# Ranking nanobody variants against an S1 motif domain-containing protein

The target is an S1 motif domain-containing protein from a Planctomycetota bacterium.

Target sequence: MSCDWLKPYIGCVVVCDLDEFYLVIGTLTDVSDLHLAFVDADLHDHREANSTKEVYVMETRKIGVRVNRARLAIPLHRLVGISRMDEVVA

Starting nanobody, numbered sequentially along the chain: ELQLVESGGGLVQAGGSLTVSCAASGRPLYTFTTGWSRQAPGKERELVAVISTTGILVYADTVKGRFTISRDNAKNTLYLQMNSLKPEDTAMYYCAAISLPKDFKTYWGQGTQVTVSG

This is the structural model for those sequences.
Amino acid sequence: MSCDWLKPYIGCVVVCDLDEFYLVIGTLTDVSDLHLAFVDADLHDHREANSTKEVYVMETRKIGVRVNRARLAIPLHRLVGISRMDEVVA
Amino acid sequence: ELQLVESGGGLVQAGGSLTVSCAASGRPLYTFTTGWSRQAPGKERELVAVISTTGILVYADTVKGRFTISRDNAKNTLYLQMNSLKPEDTAMYYCAAISLPKDFKTYWGQGTQVTVSG
Repeated sequence: MSCDWLKPYIGCVVVCDLDEFYLVIGTLTDVSDLHLAFVDADLHDHREANSTKEVYVMETRKIGVRVNRARLAIPLHRLVGISRMDEVVA
Repeated sequence: ELQLVESGGGLVQAGGSLTVSCAASGRPLYTFTTGWSRQAPGKERELVAVISTTGILVYADTVKGRFTISRDNAKNTLYLQMNSLKPEDTAMYYCAAISLPKDFKTYWGQGTQVTVSG
């Protein structure tokens, strides 16, 4: 799968839905056919949270990104969906 | 509101060096993920260098080892030191600040032209 469609997201704060239980919210800095790279990222496992993915994203809209990974890479094949944080709707 | 003004561009010979600056006003730069992008005529804008809110430095492969990003928080100014310049580095250079709190917007300056001859 080509990563060309992801290039407009470079330089944006994005929310990435990963398979199963993970979210990434952070600044996308690079993409390749194999991975996405971030700085200032929040890698969130919502299985161990008291809230749903949607509640967590809405909290992030209110308070900002809770950075827990200064630098992060994820495999492209784990990506279910990507949105800009400024385009998330309530 | 954050405003960004680039300066320091110009004409330089291949192999030369140049520093471009981005002066910010209205809000402190250290609260943003900051960086430089560039756009050559007929090409898409590309990310060149980033300094994160925690001090992580990221560079495009095409500039690694030649360019250095830095930030002076007291002057609220972002810098890009460009060494070993090549004609391929010719572009308009834009300062960017990416907001992590609430609005998630990217703020851009109007750019400064860097032209590498020879």

Binding has not been measured; every structure and outcome here is a computed prediction.

## Variant 1: Val50 and Phe104

With proline in place of the nanobody's Val50 (CDR2) and arginine in place of its Phe104 (CDR3), predicted binding is far weaker. Val50 only grazes the target, but Phe104 nestles among target residues Val13, Thr60, Arg61, Gly64 and Met85. The variant has no reliable bound pose. Arginine may suit that partly nonpolar patch poorly, or proline may strain the backbone. The starting design remains the parent sequence, the best so far.

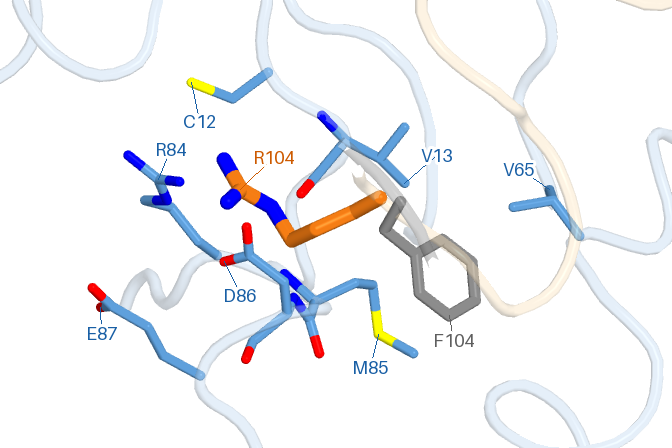
Arginine (orange) in place of Phe104 (gray), laid onto the parent's pose, with target residues including Val13, Met85 and Asp86 in blue. These views use one predicted model apiece and draw its polar contacts as dashes; the text counts only contacts that most of the models share.

## Variant 2: Thr33 and Thr54

Tyrosine in place of Thr33 (CDR1) and isoleucine in place of Thr54 (CDR2) send computed binding sharply down. In the parent, Thr33 hydrogen-bonds to the target's Asp40, which Thr54 brushes. The model cannot place this variant with confidence, perhaps because the larger side chains crowd that area.

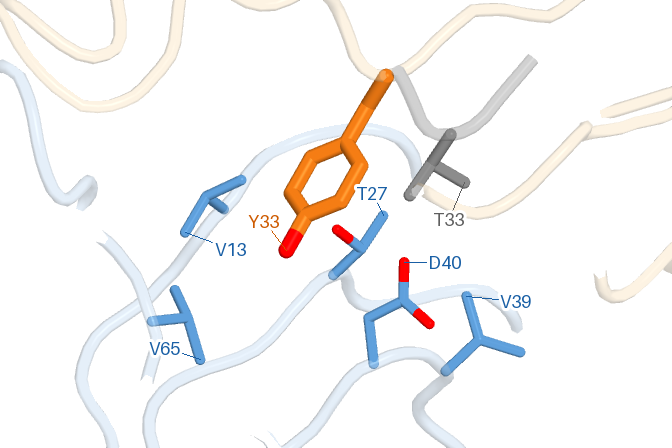
Tyrosine in place of Thr33, with target residues Thr27, Val39 and Asp40.

## Variant 3: Ile98 and Pro101

This variant has valine in place of Ile98 and glycine in place of Pro101, both in CDR3, and it ranks higher. Ile98 rests against the target's Gly11, whereas the shorter valine lightly touches its Gly11, Val13 and Thr27. Position 101 skims the target's Gly64 either way. These contacts do not explain the gain, though flexible glycine might let the loop settle. Both substitutions enter the parent sequence.

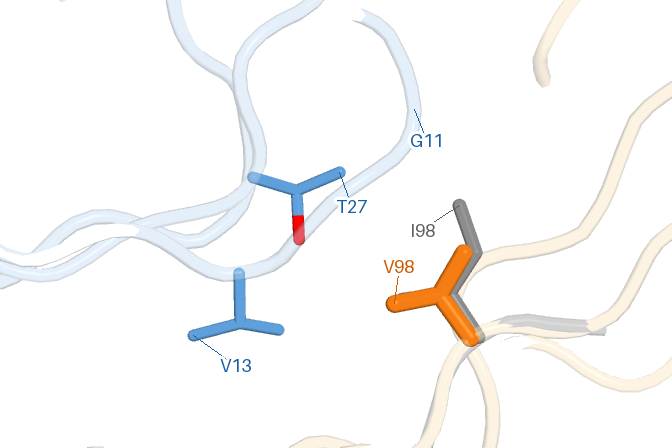
Valine in place of Ile98, with target residues Gly11, Val13 and Thr27.

## Variant 4: Thr53

Serine in place of Thr53, in CDR2, makes the nanobody far less likely to bind, by the model. Thr53 lies against the target's Asp40 and hydrogen-bonds to it through backbone and side chain. With serine, no dependable pose emerges. Since the hydroxyl survives, threonine's methyl group probably matters, either for packing or for orienting that hydroxyl.

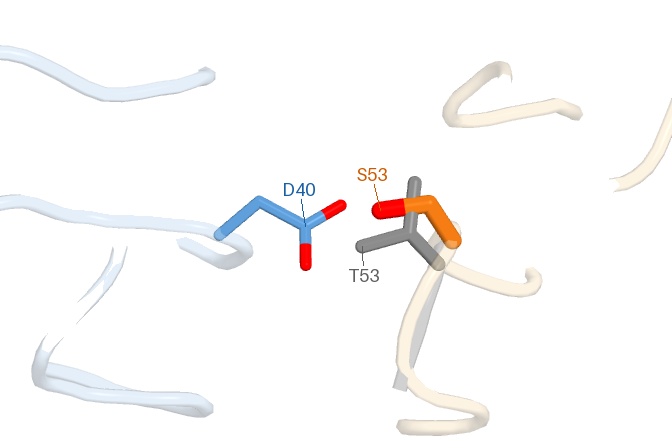
Serine in place of Thr53, laid onto the parent's pose, with the target's Asp40.

## Variant 5: Ile56 and Lys102

With tryptophan in place of Ile56 (CDR2) and tyrosine in place of Lys102 (CDR3), predicted affinity is much lower. Ile56 sits against the target's Ala70 and Arg71, while Lys102 just reaches its Arg61. The variant's placement is uncertain. Either aromatic side chain could be too bulky for its site.

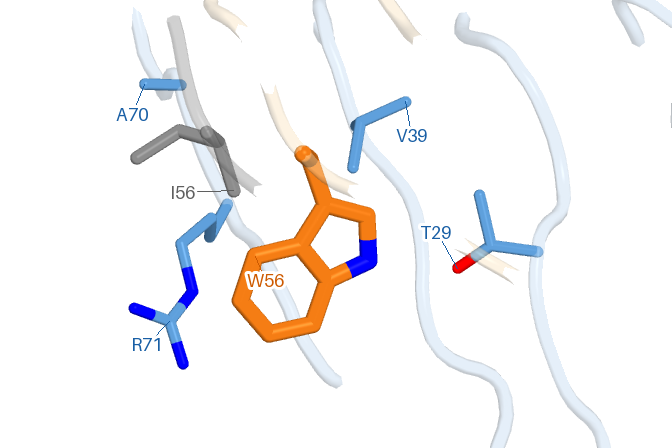
Tryptophan in place of Ile56, with target residues Val39, Ala70 and Arg71.

## Variant 6: Thr106

When CDR3 carries leucine in place of Thr106, computed binding goes up. Threonine only brushes the target's Gly11 in the current parent, and leucine adds little beyond a light touch on neighboring Cys12. The benefit may be indirect: the nanobody's Thr33 gains a hydrogen bond to the target's Thr27, while binder residues Val50 and Val98 settle against target residues Thr29 and Thr27, respectively. Leu106 is carried forward.

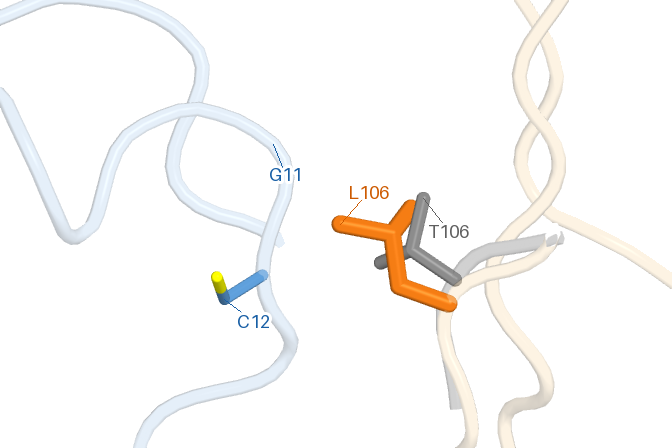
Leucine in place of Thr106, with target residues Gly11 and Cys12.

## Variant 7: Val98 and Lys102

Isoleucine in place of Val98, together with proline in place of Lys102, ranks lower. Position 98 trades packing against the target's Val13 and Thr27 for contact with its Gly11. Pro102 leans on the target's Lys62, where lysine had grazed its Arg61. Losing valine's packing is a plausible cost, but the substitutions cannot be separated here.

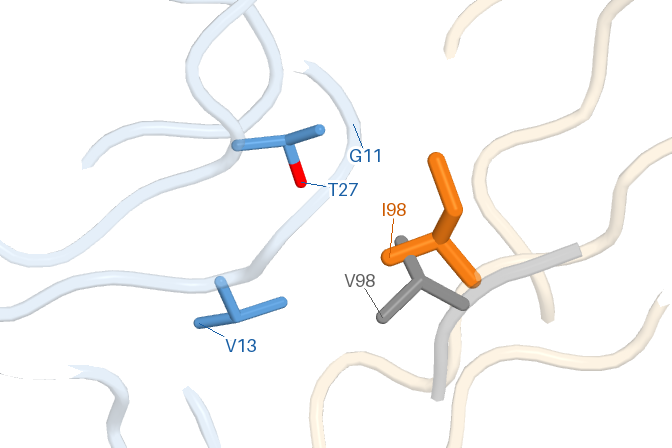
Isoleucine in place of Val98, with target residues Gly11, Val13 and Thr27.

## Variant 8: Phe104

Aspartate in place of Phe104 leaves predicted binding far weaker. The parent's ring is surrounded by target residues Val13, Thr60, Arg61, Met85 and Asp86, and without it the model finds no convincing complex. A short, charged side chain probably cannot cover this surface, and would be costly to shield from water.

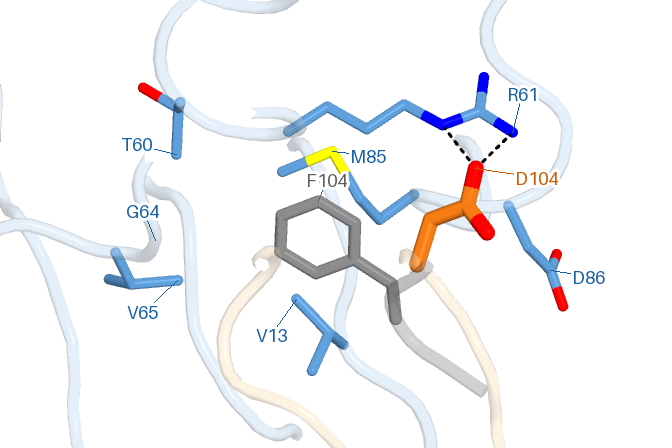
Aspartate in place of Phe104, with target residues Val13, Arg61, Met85 and Asp86.

## Variant 9: Thr33 and Ile56

With valine in place of both Thr33 and Ile56, predicted affinity is higher. Thr33 hydrogen-bonds to the target's Thr27 and Asp40; valine, similar in shape but nonpolar, fits against those residues and the target's Val39. Val56 keeps contact with the target's Ala70 but lets go of its Val39.

Nearby, the nanobody's Ser52 and Thr54 gain hydrogen bonds to the target's Asp40, although binder residues Val50, Thr53 and Val98 lose some packing. CDR2 may be taking over the polar role of Thr33, but neither substitution can be credited alone. Both join the parent sequence.

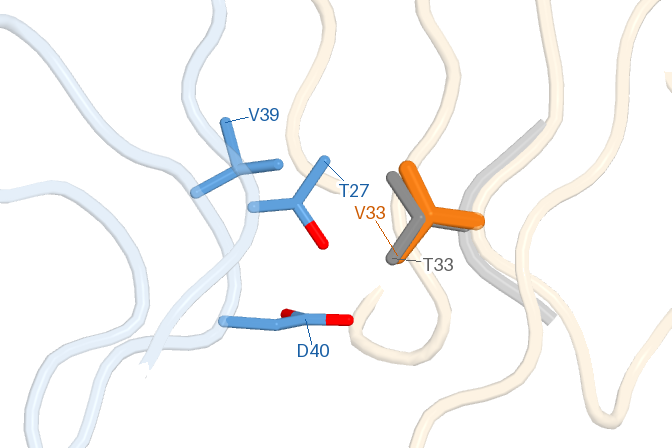
Valine in place of Thr33, with target residues Thr27, Val39 and Asp40.

## Variant 10: Leu57 and Lys102

Aspartate in place of both Leu57 (CDR2) and Lys102 brings computed binding down. Position 57 retains its backbone hydrogen bond to the target's Arg71, and position 102 still skims the target's Arg61. The nanobody's Val56 loses its packing with the target's Ala70, while binder Val50 gains some with target Thr29. These shifts offer no clear explanation.

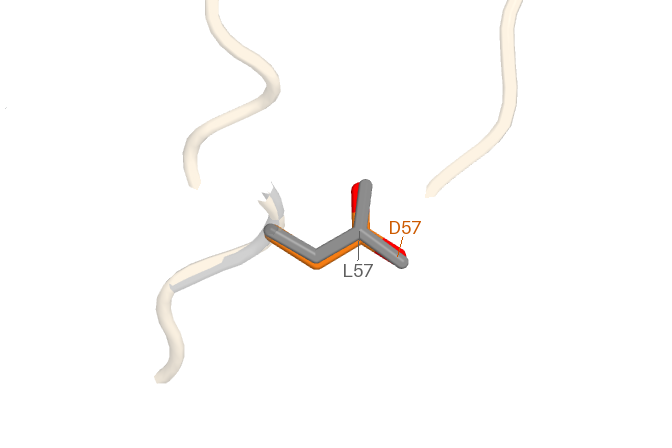
Aspartate in place of Leu57, with no target residue close enough to draw.

## Variant 11: Leu57 and Val98

Threonine in place of Leu57 and arginine in place of Val98 make binding less likely, by the model. The backbone bond from position 57 to the target's Arg71 persists. Arg98 keeps valine's contact with the target's Val13 and hydrogen-bonds to the target backbone at Gly11, but brings its positive charge near the target's Arg84. Repulsion may outweigh the new bond. The nanobody's Ser52 and Thr54 also lose their bonds to the target's Asp40.

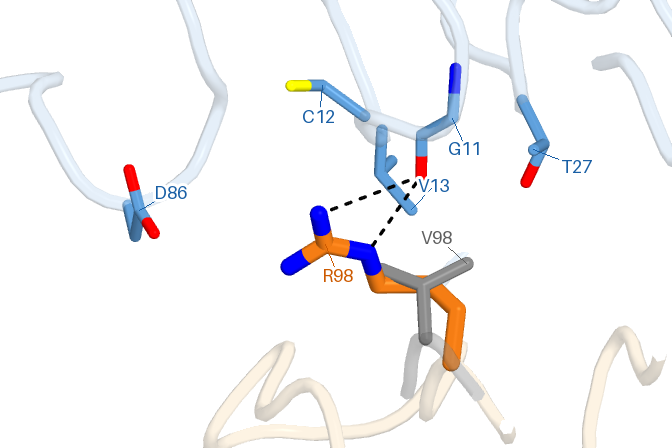
Arginine in place of Val98, with target residues Gly11, Val13 and Thr27.

## Variant 12: Phe104

The variant with isoleucine in place of Phe104 ranks lower. Isoleucine still meets the target's Val13 and Met85, but lacks the ring's packing with target residues Thr60, Arg61 and Asp86. The penalty is milder than with aspartate, suggesting that nonpolar character does part of the job and the ring's breadth does the rest.

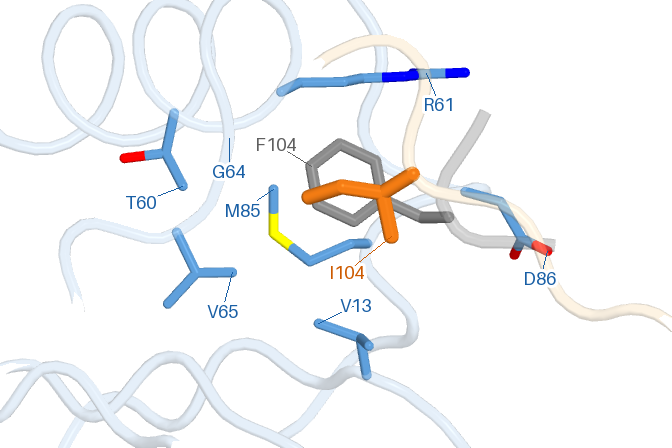
Isoleucine in place of Phe104, with target residues Val13, Thr60, Arg61 and Met85.

## Variant 13: Ser52 and Val58

With aspartate in place of Ser52 and isoleucine in place of Val58, both in CDR2, computed binding falls steeply. Ser52 rests on the target's Val39 and hydrogen-bonds to its Asp40, while binder Val58 makes only glancing contacts. No trustworthy pose results. Repulsion between the new aspartate and the target's Asp40 is plausible, though isoleucine may contribute.

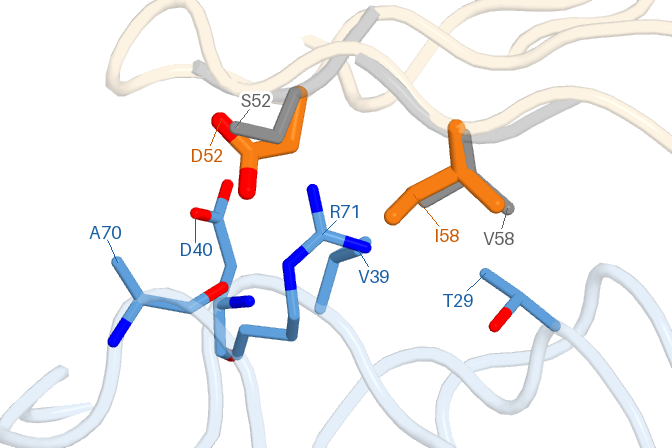
Aspartate in place of Ser52 and isoleucine in place of Val58, laid onto the parent's pose, with target residues Val39, Asp40 and Arg71.

## Variant 14: Val56 and Lys105

Tryptophan in place of Val56 and leucine in place of Lys105 (CDR3) weaken predicted binding. Position 56 shifts from the target's Ala70 to its Arg71. Leu105 reaches the target's Asp86, where lysine had no steady partner. Meanwhile, hydrogen bonds disappear between binder Ser52 and target Asp40, and between binder Leu57 and target Arg71. The large ring may be displacing CDR2, which would also fit variant 5.

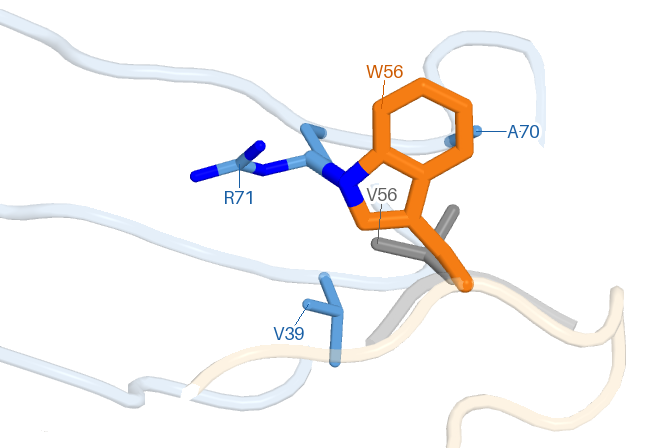
Tryptophan in place of Val56, with target residues Val39, Ala70 and Arg71.

## Variant 15: Val33 and Thr54

Given isoleucine in place of Val33 and valine in place of Thr54, the nanobody has lower predicted affinity. Ile33 keeps the same target partners: Thr27, Val39 and Asp40. Val54 lies against the target's Ala70 but has no hydroxyl to bond with its Asp40. That loss is the visible cost, although extra bulk at position 33 could also matter.

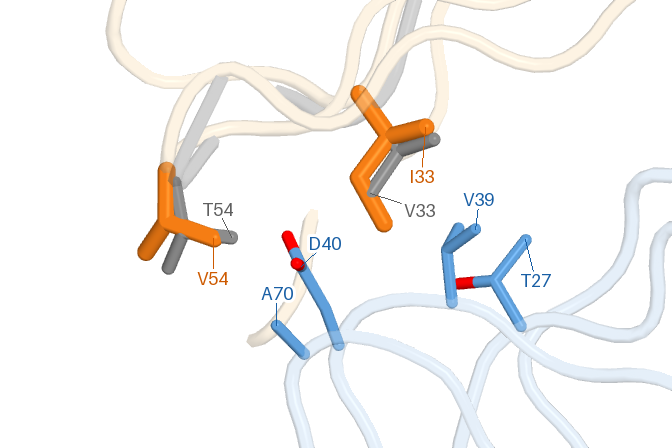
Isoleucine in place of Val33 and valine in place of Thr54, with target residues Thr27, Val39, Asp40 and Ala70.

## Variant 16: Val98 and Phe104

Glutamate in place of Val98 with lysine in place of Phe104 ranks far lower. Both parent residues cover the target's Val13, and the model cannot settle on a complex once they are charged. This echoes the other charged substitutions at position 104, though glutamate's share is unknown.

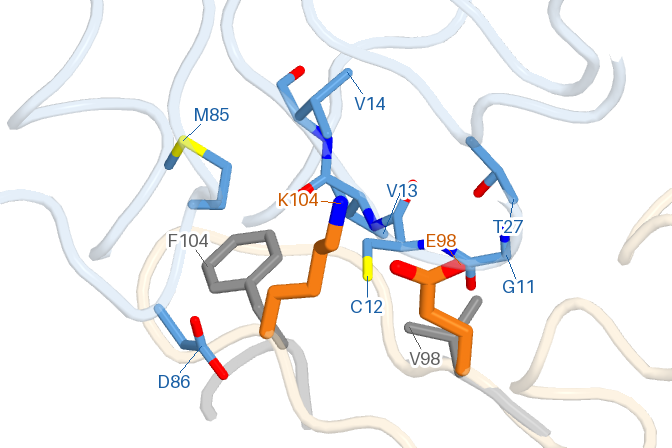
Lysine in place of Phe104 and glutamate in place of Val98, laid onto the parent's pose, with target residues Val13, Thr27 and Met85.

## Variant 17: Lys102 and Leu106

Proline in place of Lys102 and threonine in place of Leu106 leave predicted binding about the same. Both positions touch lightly before and after, near the target's Arg61 and Gly11 respectively, although binder Val98 loses its packing with target Val13. Leucine's advantage in variant 6 may depend on context, or proline may offset its removal. The parent sequence is unchanged.

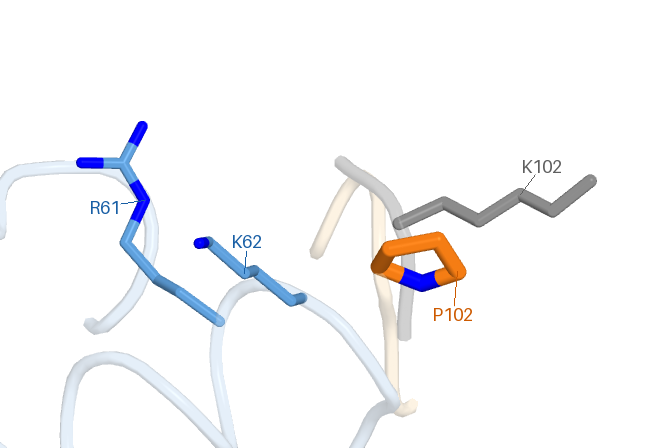
Proline in place of Lys102, with target residues Arg61 and Lys62.

## Variant 18: Val33

Leucine in place of Val33 makes predicted affinity much lower. It still meets the target's Thr27 and Asp40 but misses its Val39, and new contacts from the nanobody's Thr53, Thr54 and Phe104 do not compensate. Leucine is longer and branches farther from the backbone, so shape appears to matter here as well as nonpolar character.

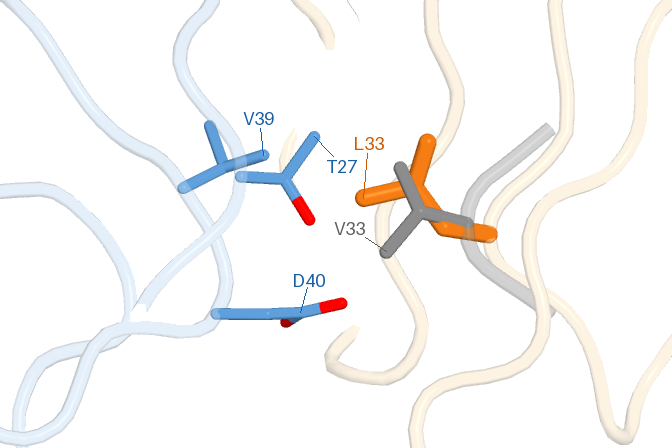
Leucine in place of Val33, with target residues Thr27, Val39 and Asp40.

## Variant 19: Ser52

With proline in place of Ser52, the nanobody is much less likely to bind, by the model. Proline stays against the target's Val39 but cannot donate a hydrogen bond to its Asp40. Although binder Thr54 gains a backbone bond to that aspartate, binder residues Val56 and Leu57 lose their holds on the target's Ala70 and Arg71. The rigid ring probably reshapes CDR2.

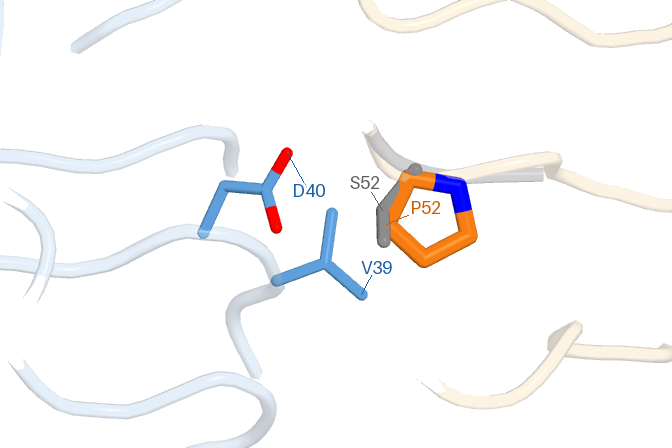
Proline in place of Ser52, with target residues Val39 and Asp40.

## What this target wants from a binder

The best design overall is variant 9, carrying Val33, Val56, Val98, Gly101 and Leu106. It ranks far higher than the start, and its interface is predicted with confidence.

Final sequence: ELQLVESGGGLVQAGGSLTVSCAASGRPLYTFVTGWSRQAPGKERELVAVISTTGVLVYADTVKGRFTISRDNAKNTLYLQMNSLKPEDTAMYYCAAVSLGKDFKLYWGQGTQVTVSG

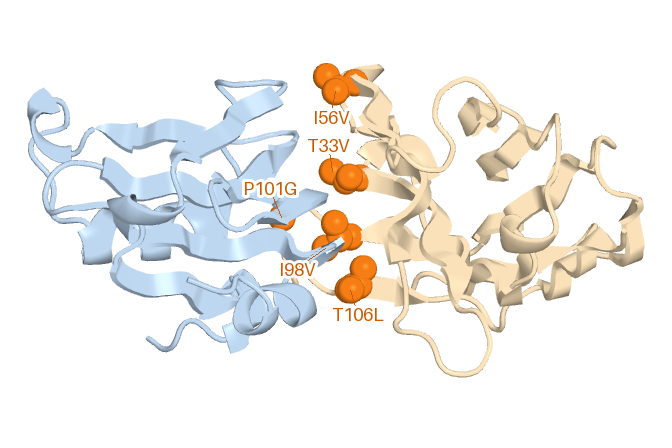
The final complex, with the target pale blue, the nanobody pale orange and side chains that differ from the start as orange spheres.

The predictions favor small hydroxyl-bearing side chains around the target's Asp40, supplied by the nanobody's Ser52, Thr53 and Thr54. At position 53, even serine is a poor substitute. They also favor a broad aromatic side chain, binder Phe104, against target residues Val13, Thr60, Arg61, Met85 and Asp86.

Compact nonpolar residues fill in around these anchors, although each arrived with another substitution: binder Val33 against the target's Thr27, Val39 and Asp40, binder Val56 against target Ala70, and binder Val98 against target Val13. The nanobody's Leu57 adds a backbone bond to the target's Arg71. Its framework Leu47 covers target Ile10 and Thr29, and its Leu100 meets target Asp40 and Val65, but neither of these positions is varied here.

The predictions argue against charge at binder position 104, leucine at 33 and proline at 52. With less certainty, because the evidence comes from paired substitutions, they also disfavor charge at 98, aspartate at 52, nonpolar residues at 54, and large rings at 33 or 56.